# Changing a nanobody against a DUF5655 domain-containing protein, one candidate at a time

The target is a DUF5655 domain-containing protein from Corynebacterium; the binder is a nanobody, and each chain is numbered sequentially as shown.

Target sequence: MNNRDDVLEYFGARDAELALYDAFESAVLERWPDTRITVHRTQVSFYNRYLFAVASLPYRRMNGWPEHCLVITFGVTDQLTSPRIAVATEPYPRRWTHHVVVSRPEEIDDELMGWVGQAWTFSMEK

Starting nanobody, the first template: QVQLQESGGGLVQAGGSLRLSCTASGRTSDLFEMGWFRQAPGKEREFVATVEWDGGDTDYADSVKGRFTISRDNAKNTVYLQMNSLKPEDTAVYYCAASFFPFGGSPELVDYWGQGTQVTVSS

In silico complex, binder last:
Amino acid sequence: MNNRDDVLEYFGARDAELALYDAFESAVLERWPDTRITVHRTQVSFYNRYLFAVASLPYRRMNGWPEHCLVITFGVTDQLTSPRIAVATEPYPRRWTHHVVVSRPEEIDDELMGWVGQAWTFSMEK
Amino acid sequence: QVQLQESGGGLVQAGGSLRLSCTASGRTSDLFEMGWFRQAPGKEREFVATVEWDGGDTDYADSVKGRFTISRDNAKNTVYLQMNSLKPEDTAVYYCAASFFPFGGSPELVDYWGQGTQVTVSS
Repeated sequence: MNNRDDVLEYFGARDAELALYDAFESAVLERWPDTRITVHRTQVSFYNRYLFAVASLPYRRMNGWPEHCLVITFGVTDQLTSPRIAVATEPYPRRWTHHVVVSRPEEIDDELMGWVGQAWTFSMEK
Repeated sequence: QVQLQESGGGLVQAGGSLRLSCTASGRTSDLFEMGWFRQAPGKEREFVATVEWDGGDTDYADSVKGRFTISRDNAKNTVYLQMNSLKPEDTAVYYCAASFFPFGGSPELVDYWGQGTQVTVSS
């Protein structure tokens, strides 16, 4: 399956958001080369044995969000505390879903990828 | 914070119908997607149906397509699941799900769950 065509269709003419996605995808594949990537209508999902992260276009901007941004979503056992976390919820005991808004490629950094790495480990050990 | 309250579960004979409701309260204006999952005893929670809050786009598990219809009433902050032609294998606890972000049938991405409502379909 050629995922690149599906990614391009998902982002359409949103070149800035695609650049953010490409930076995130590259950071993921550099660390976890066997990652399976699936493009859905509303998100791009990243799997090891199970889903560990999602990249999505913002459906509706909340107050203060950049005009061009990408949402990175992942789950870990504990709530992370950082101004970079736009939303965190606990749908199950000790399972915290976090949504992080990125608007520049340099925000896909060791801190973000460290959090995604925690989610990767959490997902792999299910 | 969003709270979800399900209602409408119960006992019904095979071939019958039920309508489930889920009302969202709290910080509901930013909700993107709501939906239904179900869990039978000894099984994992499985996707049933979703609806996007503003656009109205829907999706269904293959096992319920043609029999179940999800709909929304934004004025009441409520989603409904109309379940027709019910089968004994539809017996489960049905959970309302909601998120500020897409979850598209993935329970791992859900931000909020309801407490669940039991649906029992007898032969």

The structures and effects described here were computed by a prediction model, not measured, and real binding may differ.

1. The first candidate carried one replacement in CDR3, the binder's third loop: glutamate 108 to aspartate. For this variant, predicted affinity for the target stayed about level with the template, which was kept. In the template, the backbone of Glu108 hydrogen-bonded to the target's Arg95. Asp108 kept that bond and added a salt bridge with the target's Lys126, while the binder's Phe100 lost its packing on the target's Met62. The shorter side chain still carried the negative charge that suits a lysine, and the gain and the loss may have offset each other.

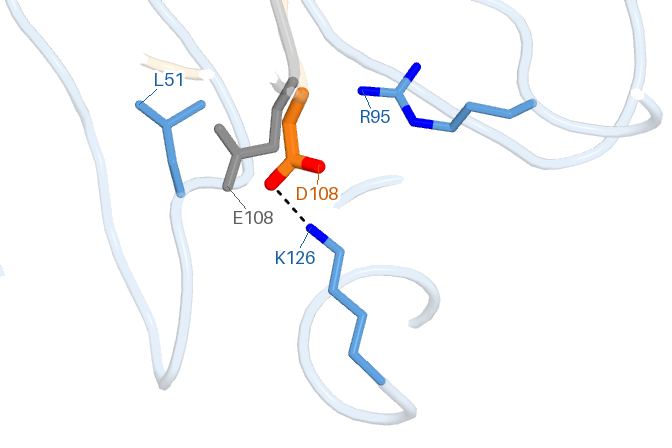
Close-up of glutamate 108 to aspartate, with the old side chain in gray, the new one in orange and the target's Leu51, Arg95 and Lys126 in blue. In every panel, a dashed line is a polar contact in that particular model; the text goes by what most predictions agree on, which may be fewer bonds.

2. The second candidate made four replacements in CDR3: phenylalanine 101 to leucine, glutamate 108 to glycine, leucine 109 to isoleucine and aspartate 111 to isoleucine. Modelled with the target, this variant was seemingly a much weaker binder, and the template stayed. In the template, Phe101 packed on the target's Trp65, Val71, Val87 and His99, Leu109 sat against its Leu51 and Val54, and Asp111 hydrogen-bonded to its Thr89 and His99. The model could not place the variant reliably, so its new contacts cannot be read. One plausible contributor is that isoleucine 111 cannot form the side-chain hydrogen bonds that aspartate made, but the four changes cannot be separated.

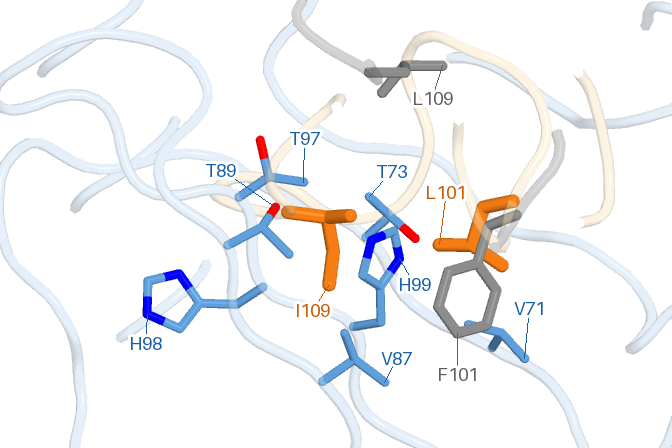
Close-up of phenylalanine 101 to leucine and leucine 109 to isoleucine, laid onto the earlier design's pose, near the target's Val71, Val87 and His99.

3. The third candidate moved to CDR2, the second loop, with aspartate 57 to asparagine. Under this replacement, the binder's predicted affinity hardly moved, and the template was unchanged. Asp57 had formed a salt bridge with the target's Arg41; Asn57 only packed against that arginine. Elsewhere, the binder's Asp30 gained a salt bridge with the target's Arg60, and Glu108 lost its backbone hydrogen bond to Arg95. Asparagine is similar in size but uncharged, and the binder's Glu52 still paired with Arg41, which may be why the lost charge cost so little.

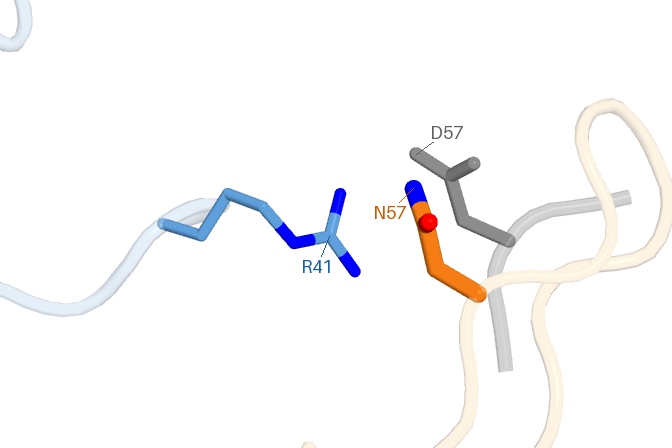
Close-up of aspartate 57 to asparagine beside the target's Arg41.

4. The fourth candidate tried the same CDR2 position with aspartate 57 to serine. For this variant, predicted affinity relative to the template again stayed about level, so the template remained. The salt bridge with the target's Arg41 gave way to a hydrogen bond with the same residue. Serine is small and uncharged but still polar, so it could keep a polar link to the arginine, with Glu52 still supplying a negative charge there.

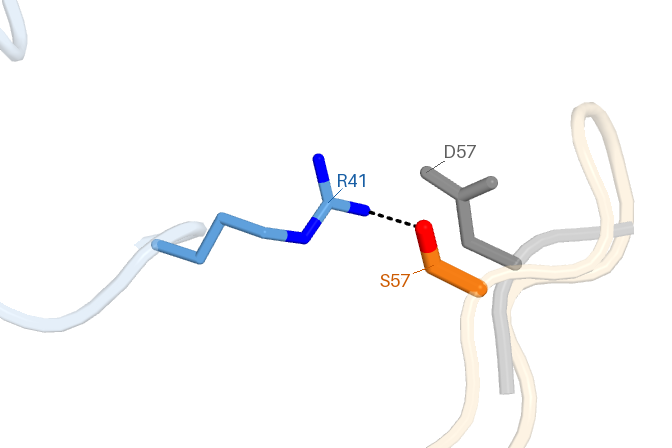
Close-up of aspartate 57 to serine beside the target's Arg41.

5. The fifth candidate changed a neighbouring CDR2 residue, glycine 55 to aspartate. Modelled with the target, it was seemingly no different as a binder, and the template was retained. Gly55 had no steady contact with the target, and Asp55 made only a light touch on the target's Tyr59. The backbone hydrogen bond from Glu108 to Arg95 was lost. A side chain that meets so little of the target would be expected to matter little, which fits the result.

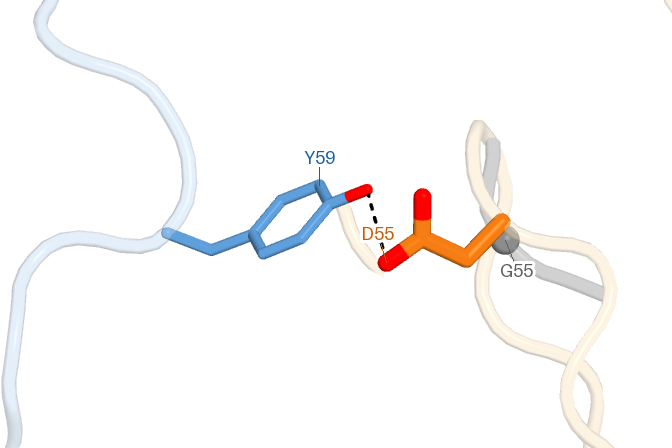
Close-up of glycine 55 to aspartate near the target's Tyr59.

6. The sixth candidate returned to position 57 in CDR2, with aspartate 57 to glycine. Under this replacement, predicted affinity did not move appreciably, and the template stood. Gly57 has no side chain to pair with the target's Arg41 and merely grazed it. In CDR3, Pro102 now packed on the target's Gln43, while Glu108 gained a backbone hydrogen bond to Thr97 and a salt bridge with Lys126. Those gains may have made up for the lost charge pair, and Glu52 continued to hold Arg41.

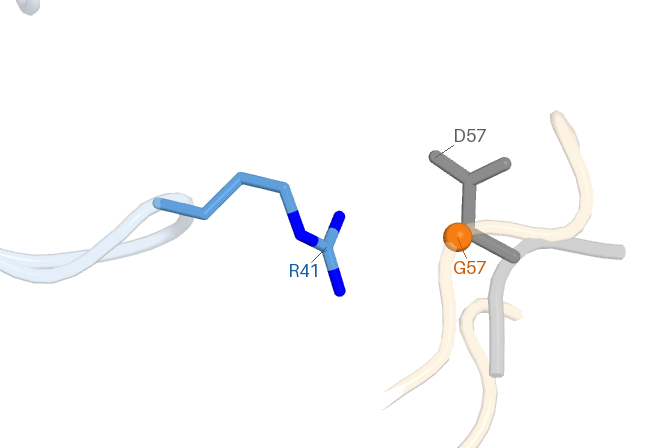
Close-up of aspartate 57 to glycine beside the target's Arg41.

7. The seventh candidate combined aspartate 57 to asparagine in CDR2 with three CDR3 replacements: phenylalanine 100 to leucine, phenylalanine 101 to methionine and leucine 109 to isoleucine. For this variant, predicted affinity rose by a large margin, and it became the new template. Asn57 touched the target's Arg41 only lightly. Leu100 kept its packing on Val87 but gave up Met62; Met101 kept Trp65, Val71 and His99 but gave up Val87; Ile109 kept Val54, exchanged Leu51 for Thr73. Glu108 gained a salt bridge with Lys126, and the binder's framework residue Glu44 gained packing and a hydrogen bond with the target's Tyr50. All three CDR3 replacements stayed hydrophobic, so they may simply have fitted this surface better. Asparagine 57 alone had left the prediction level, but no single change can be credited.

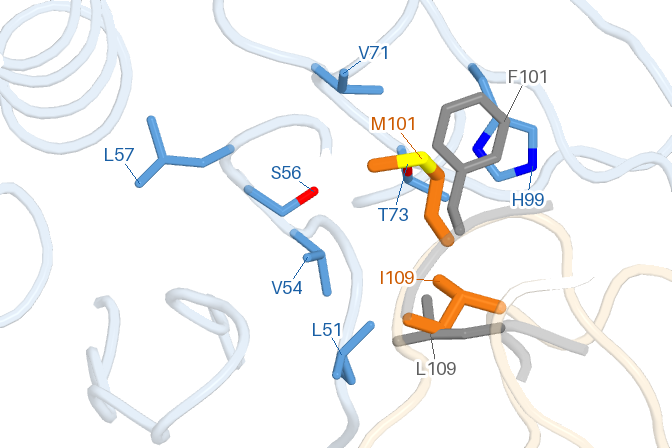
Close-up of phenylalanine 101 to methionine and leucine 109 to isoleucine, near the target's Val54, Val71, Thr73 and His99.

8. The eighth candidate, built on that new template, replaced one CDR3 residue: aspartate 111 to serine. Modelled with the target, it was seemingly a weaker binder, by a clear margin, and the template stayed. Asp111 had hydrogen-bonded to the target's Thr89 and His99 and packed on both. Ser111 kept packing on Thr89 and made a backbone hydrogen bond to it, but lost His99 altogether. Serine is shorter and uncharged, so it probably could not reproduce what the aspartate side chain did.

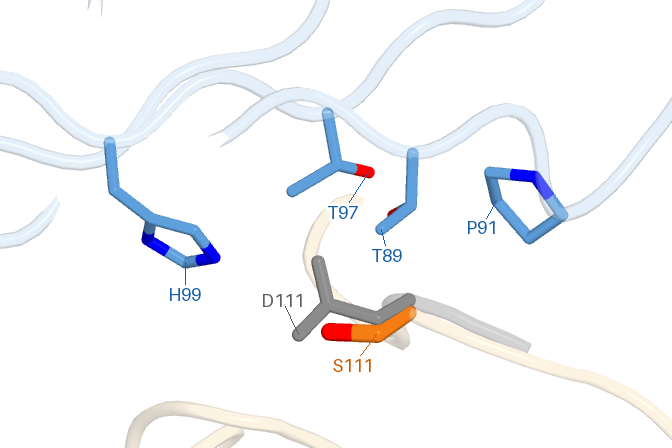
Close-up of aspartate 111 to serine, near the target's Thr89 and His99.

9. The ninth candidate repeated an earlier CDR3 replacement on the newer template: glutamate 108 to aspartate. Under this replacement, the binder's predicted affinity moved clearly upward, and the candidate became the template. Glu108 had packed on the target's Leu51, hydrogen-bonded through its backbone to Arg95 and formed a salt bridge with Lys126. Asp108 kept the salt bridge and packed on Phe122 and Lys126. Around it, Pro102 gained packing on Gln43, and Ser106 and Ile109 gained packing on Leu51, while Met101 lost Trp65 and Phe103 lost a backbone hydrogen bond to Gln43. Aspartate keeps the charge on a shorter side chain, which may have suited this altered loop; on the starting nanobody the same change had made no clear difference.

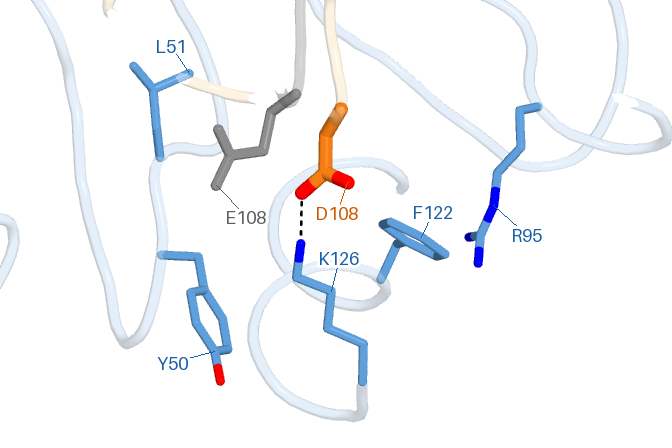
Close-up of glutamate 108 to aspartate in the newer template, near the target's Leu51, Phe122 and Lys126.

10. The tenth candidate made four replacements: serine 29 to valine in CDR1, the first loop, and aspartate 108 to glycine, valine 110 to proline and tyrosine 112 to threonine in CDR3. For this variant, predicted affinity fell far below the template, which was kept. In the template, the backbones of Ser29 and Val110 hydrogen-bonded to the target's Arg60 and Thr97, Asp108 paired with Lys126, and Tyr112 packed on Thr89. No reliable placement emerged for the variant. Losing the negative charge opposite Lys126 may have contributed, but the blame cannot be divided among the four.

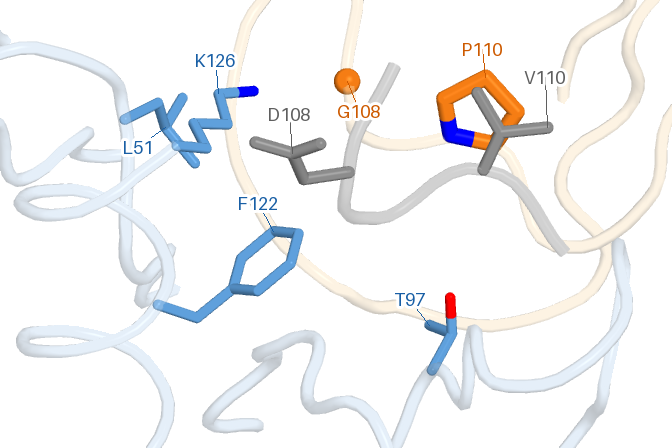
Close-up of aspartate 108 to glycine and valine 110 to proline, laid onto the earlier design's pose, near the target's Thr97, Phe122 and Lys126.

11. The eleventh candidate spread four replacements over all three loops: aspartate 30 to tyrosine and phenylalanine 32 to isoleucine in CDR1, glutamate 52 to tyrosine in CDR2, and isoleucine 109 to glutamate in CDR3. Modelled with the target, it was seemingly a far weaker binder, and the template held. Asp30 had packed on the target's Met62 and made a backbone hydrogen bond to Tyr59; Phe32 had packed on Thr42 and Tyr59; Glu52 had a salt bridge with Arg41; and Ile109 had packed on Leu51, Val54, Thr73 and Phe74. The variant's own pose was too uncertain to interpret. A charged glutamate among those largely hydrophobic neighbours is a likely problem, though not one isolated here.

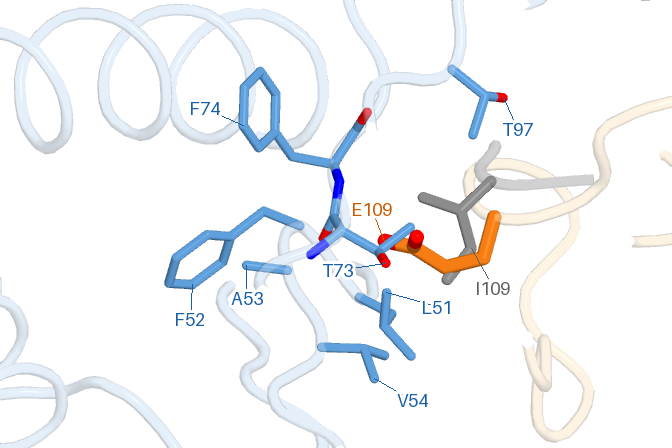
Close-up of isoleucine 109 to glutamate, laid onto the earlier design's pose, near the target's Leu51, Val54, Thr73 and Phe74.

12. The twelfth candidate had a single CDR3 replacement, phenylalanine 103 to isoleucine. Under this replacement, predicted affinity stayed about where it was, and the template did not change. Phe103 had only brushed the target's Leu51, and Ile103 did the same. Asp108 lost its packing on Lys126 but not its salt bridge. With so little contact at position 103, swapping one hydrophobic side chain for another probably had little to disturb.

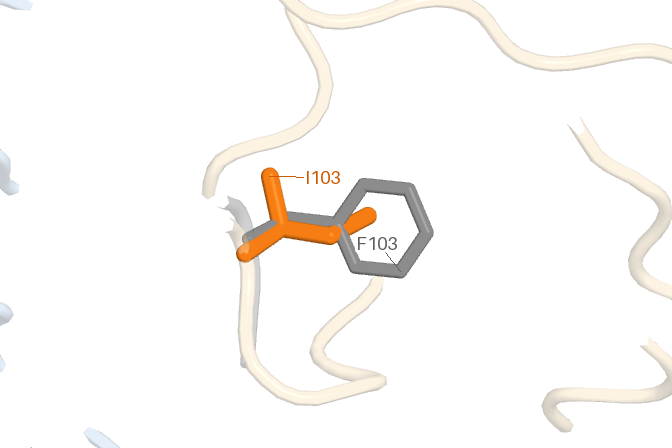
Close-up of phenylalanine 103 to isoleucine, with no target residue close enough to be drawn.

13. The thirteenth candidate combined asparagine 57 to aspartate in CDR2 with methionine 101 to phenylalanine, proline 102 to alanine and glycine 104 to phenylalanine in CDR3. For this variant, predicted affinity dropped greatly, and the template was kept. Asp57 regained a salt bridge with the target's Arg41, and Phe101 packed on Trp65 as well as Val71 and His99. Ala102 lost Ser56, while Phe104 packed on His40 and made a backbone hydrogen bond to Gln43. Packing was also lost between Asp30 and Met62, Asp108 and Phe122, and Ile109 and Phe74. A bulky ring in place of glycine may have disturbed the loop, but the contacts do not settle which change did the harm.

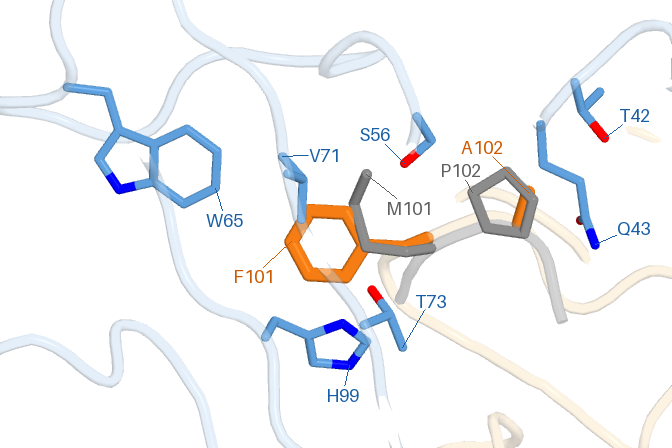
Close-up of methionine 101 to phenylalanine and proline 102 to alanine, near the target's Gln43, Ser56, Trp65 and His99.

14. The fourteenth candidate replaced one residue near the end of CDR3, tyrosine 112 to lysine. Modelled with the target, it was seemingly a much weaker binder, and the template stayed. Tyr112 had packed on the target's Thr89; Lys112 lost that contact and only skimmed Pro91. Asp108 also lost its packing on Phe122. Lysine has no aromatic ring and brings a positive charge, so it was probably a poor substitute for tyrosine's packing.

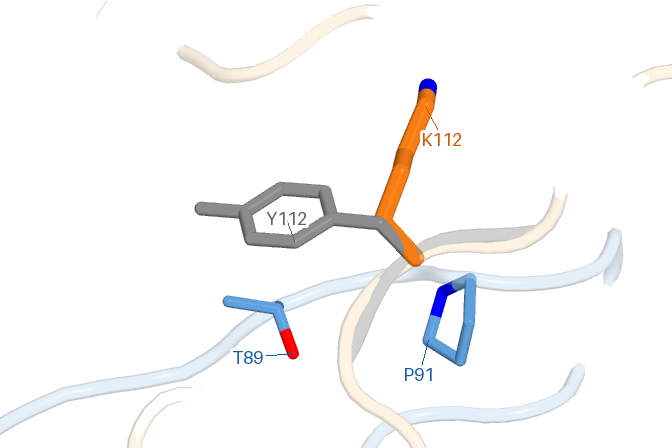
Close-up of tyrosine 112 to lysine, near the target's Thr89 and Pro91.

15. The fifteenth candidate retried glycine 55 to aspartate in CDR2, now on the newer template. Under this replacement, the binder's predicted affinity moved clearly downward, and the template was retained. Neither Gly55 nor Asp55 had a steady contact with the target. The binder's Leu31 gained a backbone hydrogen bond to Arg60, and Asp108 lost its packing on Phe122. These small shifts do not really explain the drop, especially as the same change had been neutral on the starting nanobody.

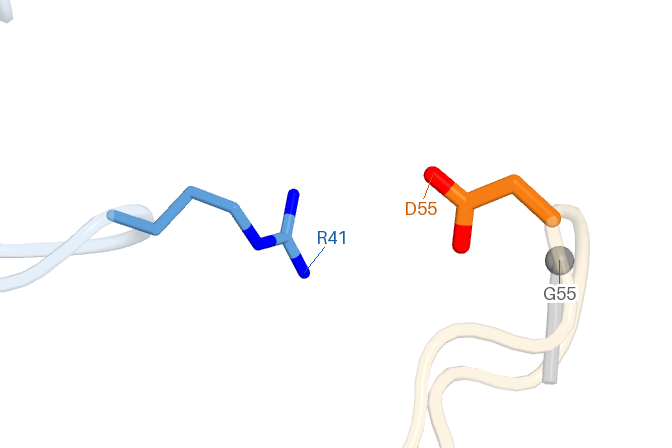
Close-up of glycine 55 to aspartate, with the target's Arg41 shown.

The best design overall was the ninth candidate, predicted to bind far better than the starting nanobody. It differs from it by asparagine 57, leucine 100, methionine 101, aspartate 108 and isoleucine 109.

Final nanobody: QVQLQESGGGLVQAGGSLRLSCTASGRTSDLFEMGWFRQAPGKEREFVATVEWDGGNTDYADSVKGRFTISRDNAKNTVYLQMNSLKPEDTAVYYCAASLMPFGGSPDIVDYWGQGTQVTVSS

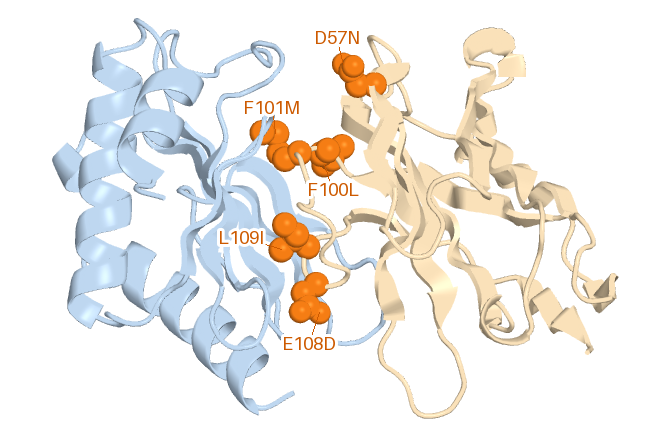
The whole final complex, with the target in pale blue, the nanobody in pale orange and the side chains that differ from the start as orange spheres.

**What this target wants from a binder**

The predictions favor a CDR3 that combines hydrophobic packing with well-placed acidic groups. The clearest single-change evidence is at two positions. Position 111 favors aspartate, which reaches the target's Thr89 and His99; serine was predicted to be weaker. Position 112 favors tyrosine against Thr89, and lysine there was strongly disfavored. Position 108 favors an acidic residue facing Lys126, with aspartate equal to or better than glutamate depending on the rest of the loop; glycine appeared only in failing combinations.

Positions 100, 101 and 109 favor hydrophobic side chains against a surface that includes Val54, Val71, Val87 and His99. Leucine, methionine and isoleucine served there in the best design, but they arrived together, so their separate worth is unknown. Glutamate at 109 is best avoided, though it was tested only alongside other changes.

In CDR2, Glu52 pairs with Arg41 and seems worth keeping, though it was never tested alone. Position 57 is forgiving: on the starting nanobody, aspartate, asparagine, serine and glycine were predicted to be about equal. Glycine is the safer choice at 55, since aspartate was neutral at first and harmful later. Position 103 tolerated phenylalanine or isoleucine. In CDR1, Asp30 and Phe32 contact Tyr59, but their importance remains unisolated. More broadly, the predictions favor retesting a replacement once its surroundings change, because its effect can change with them.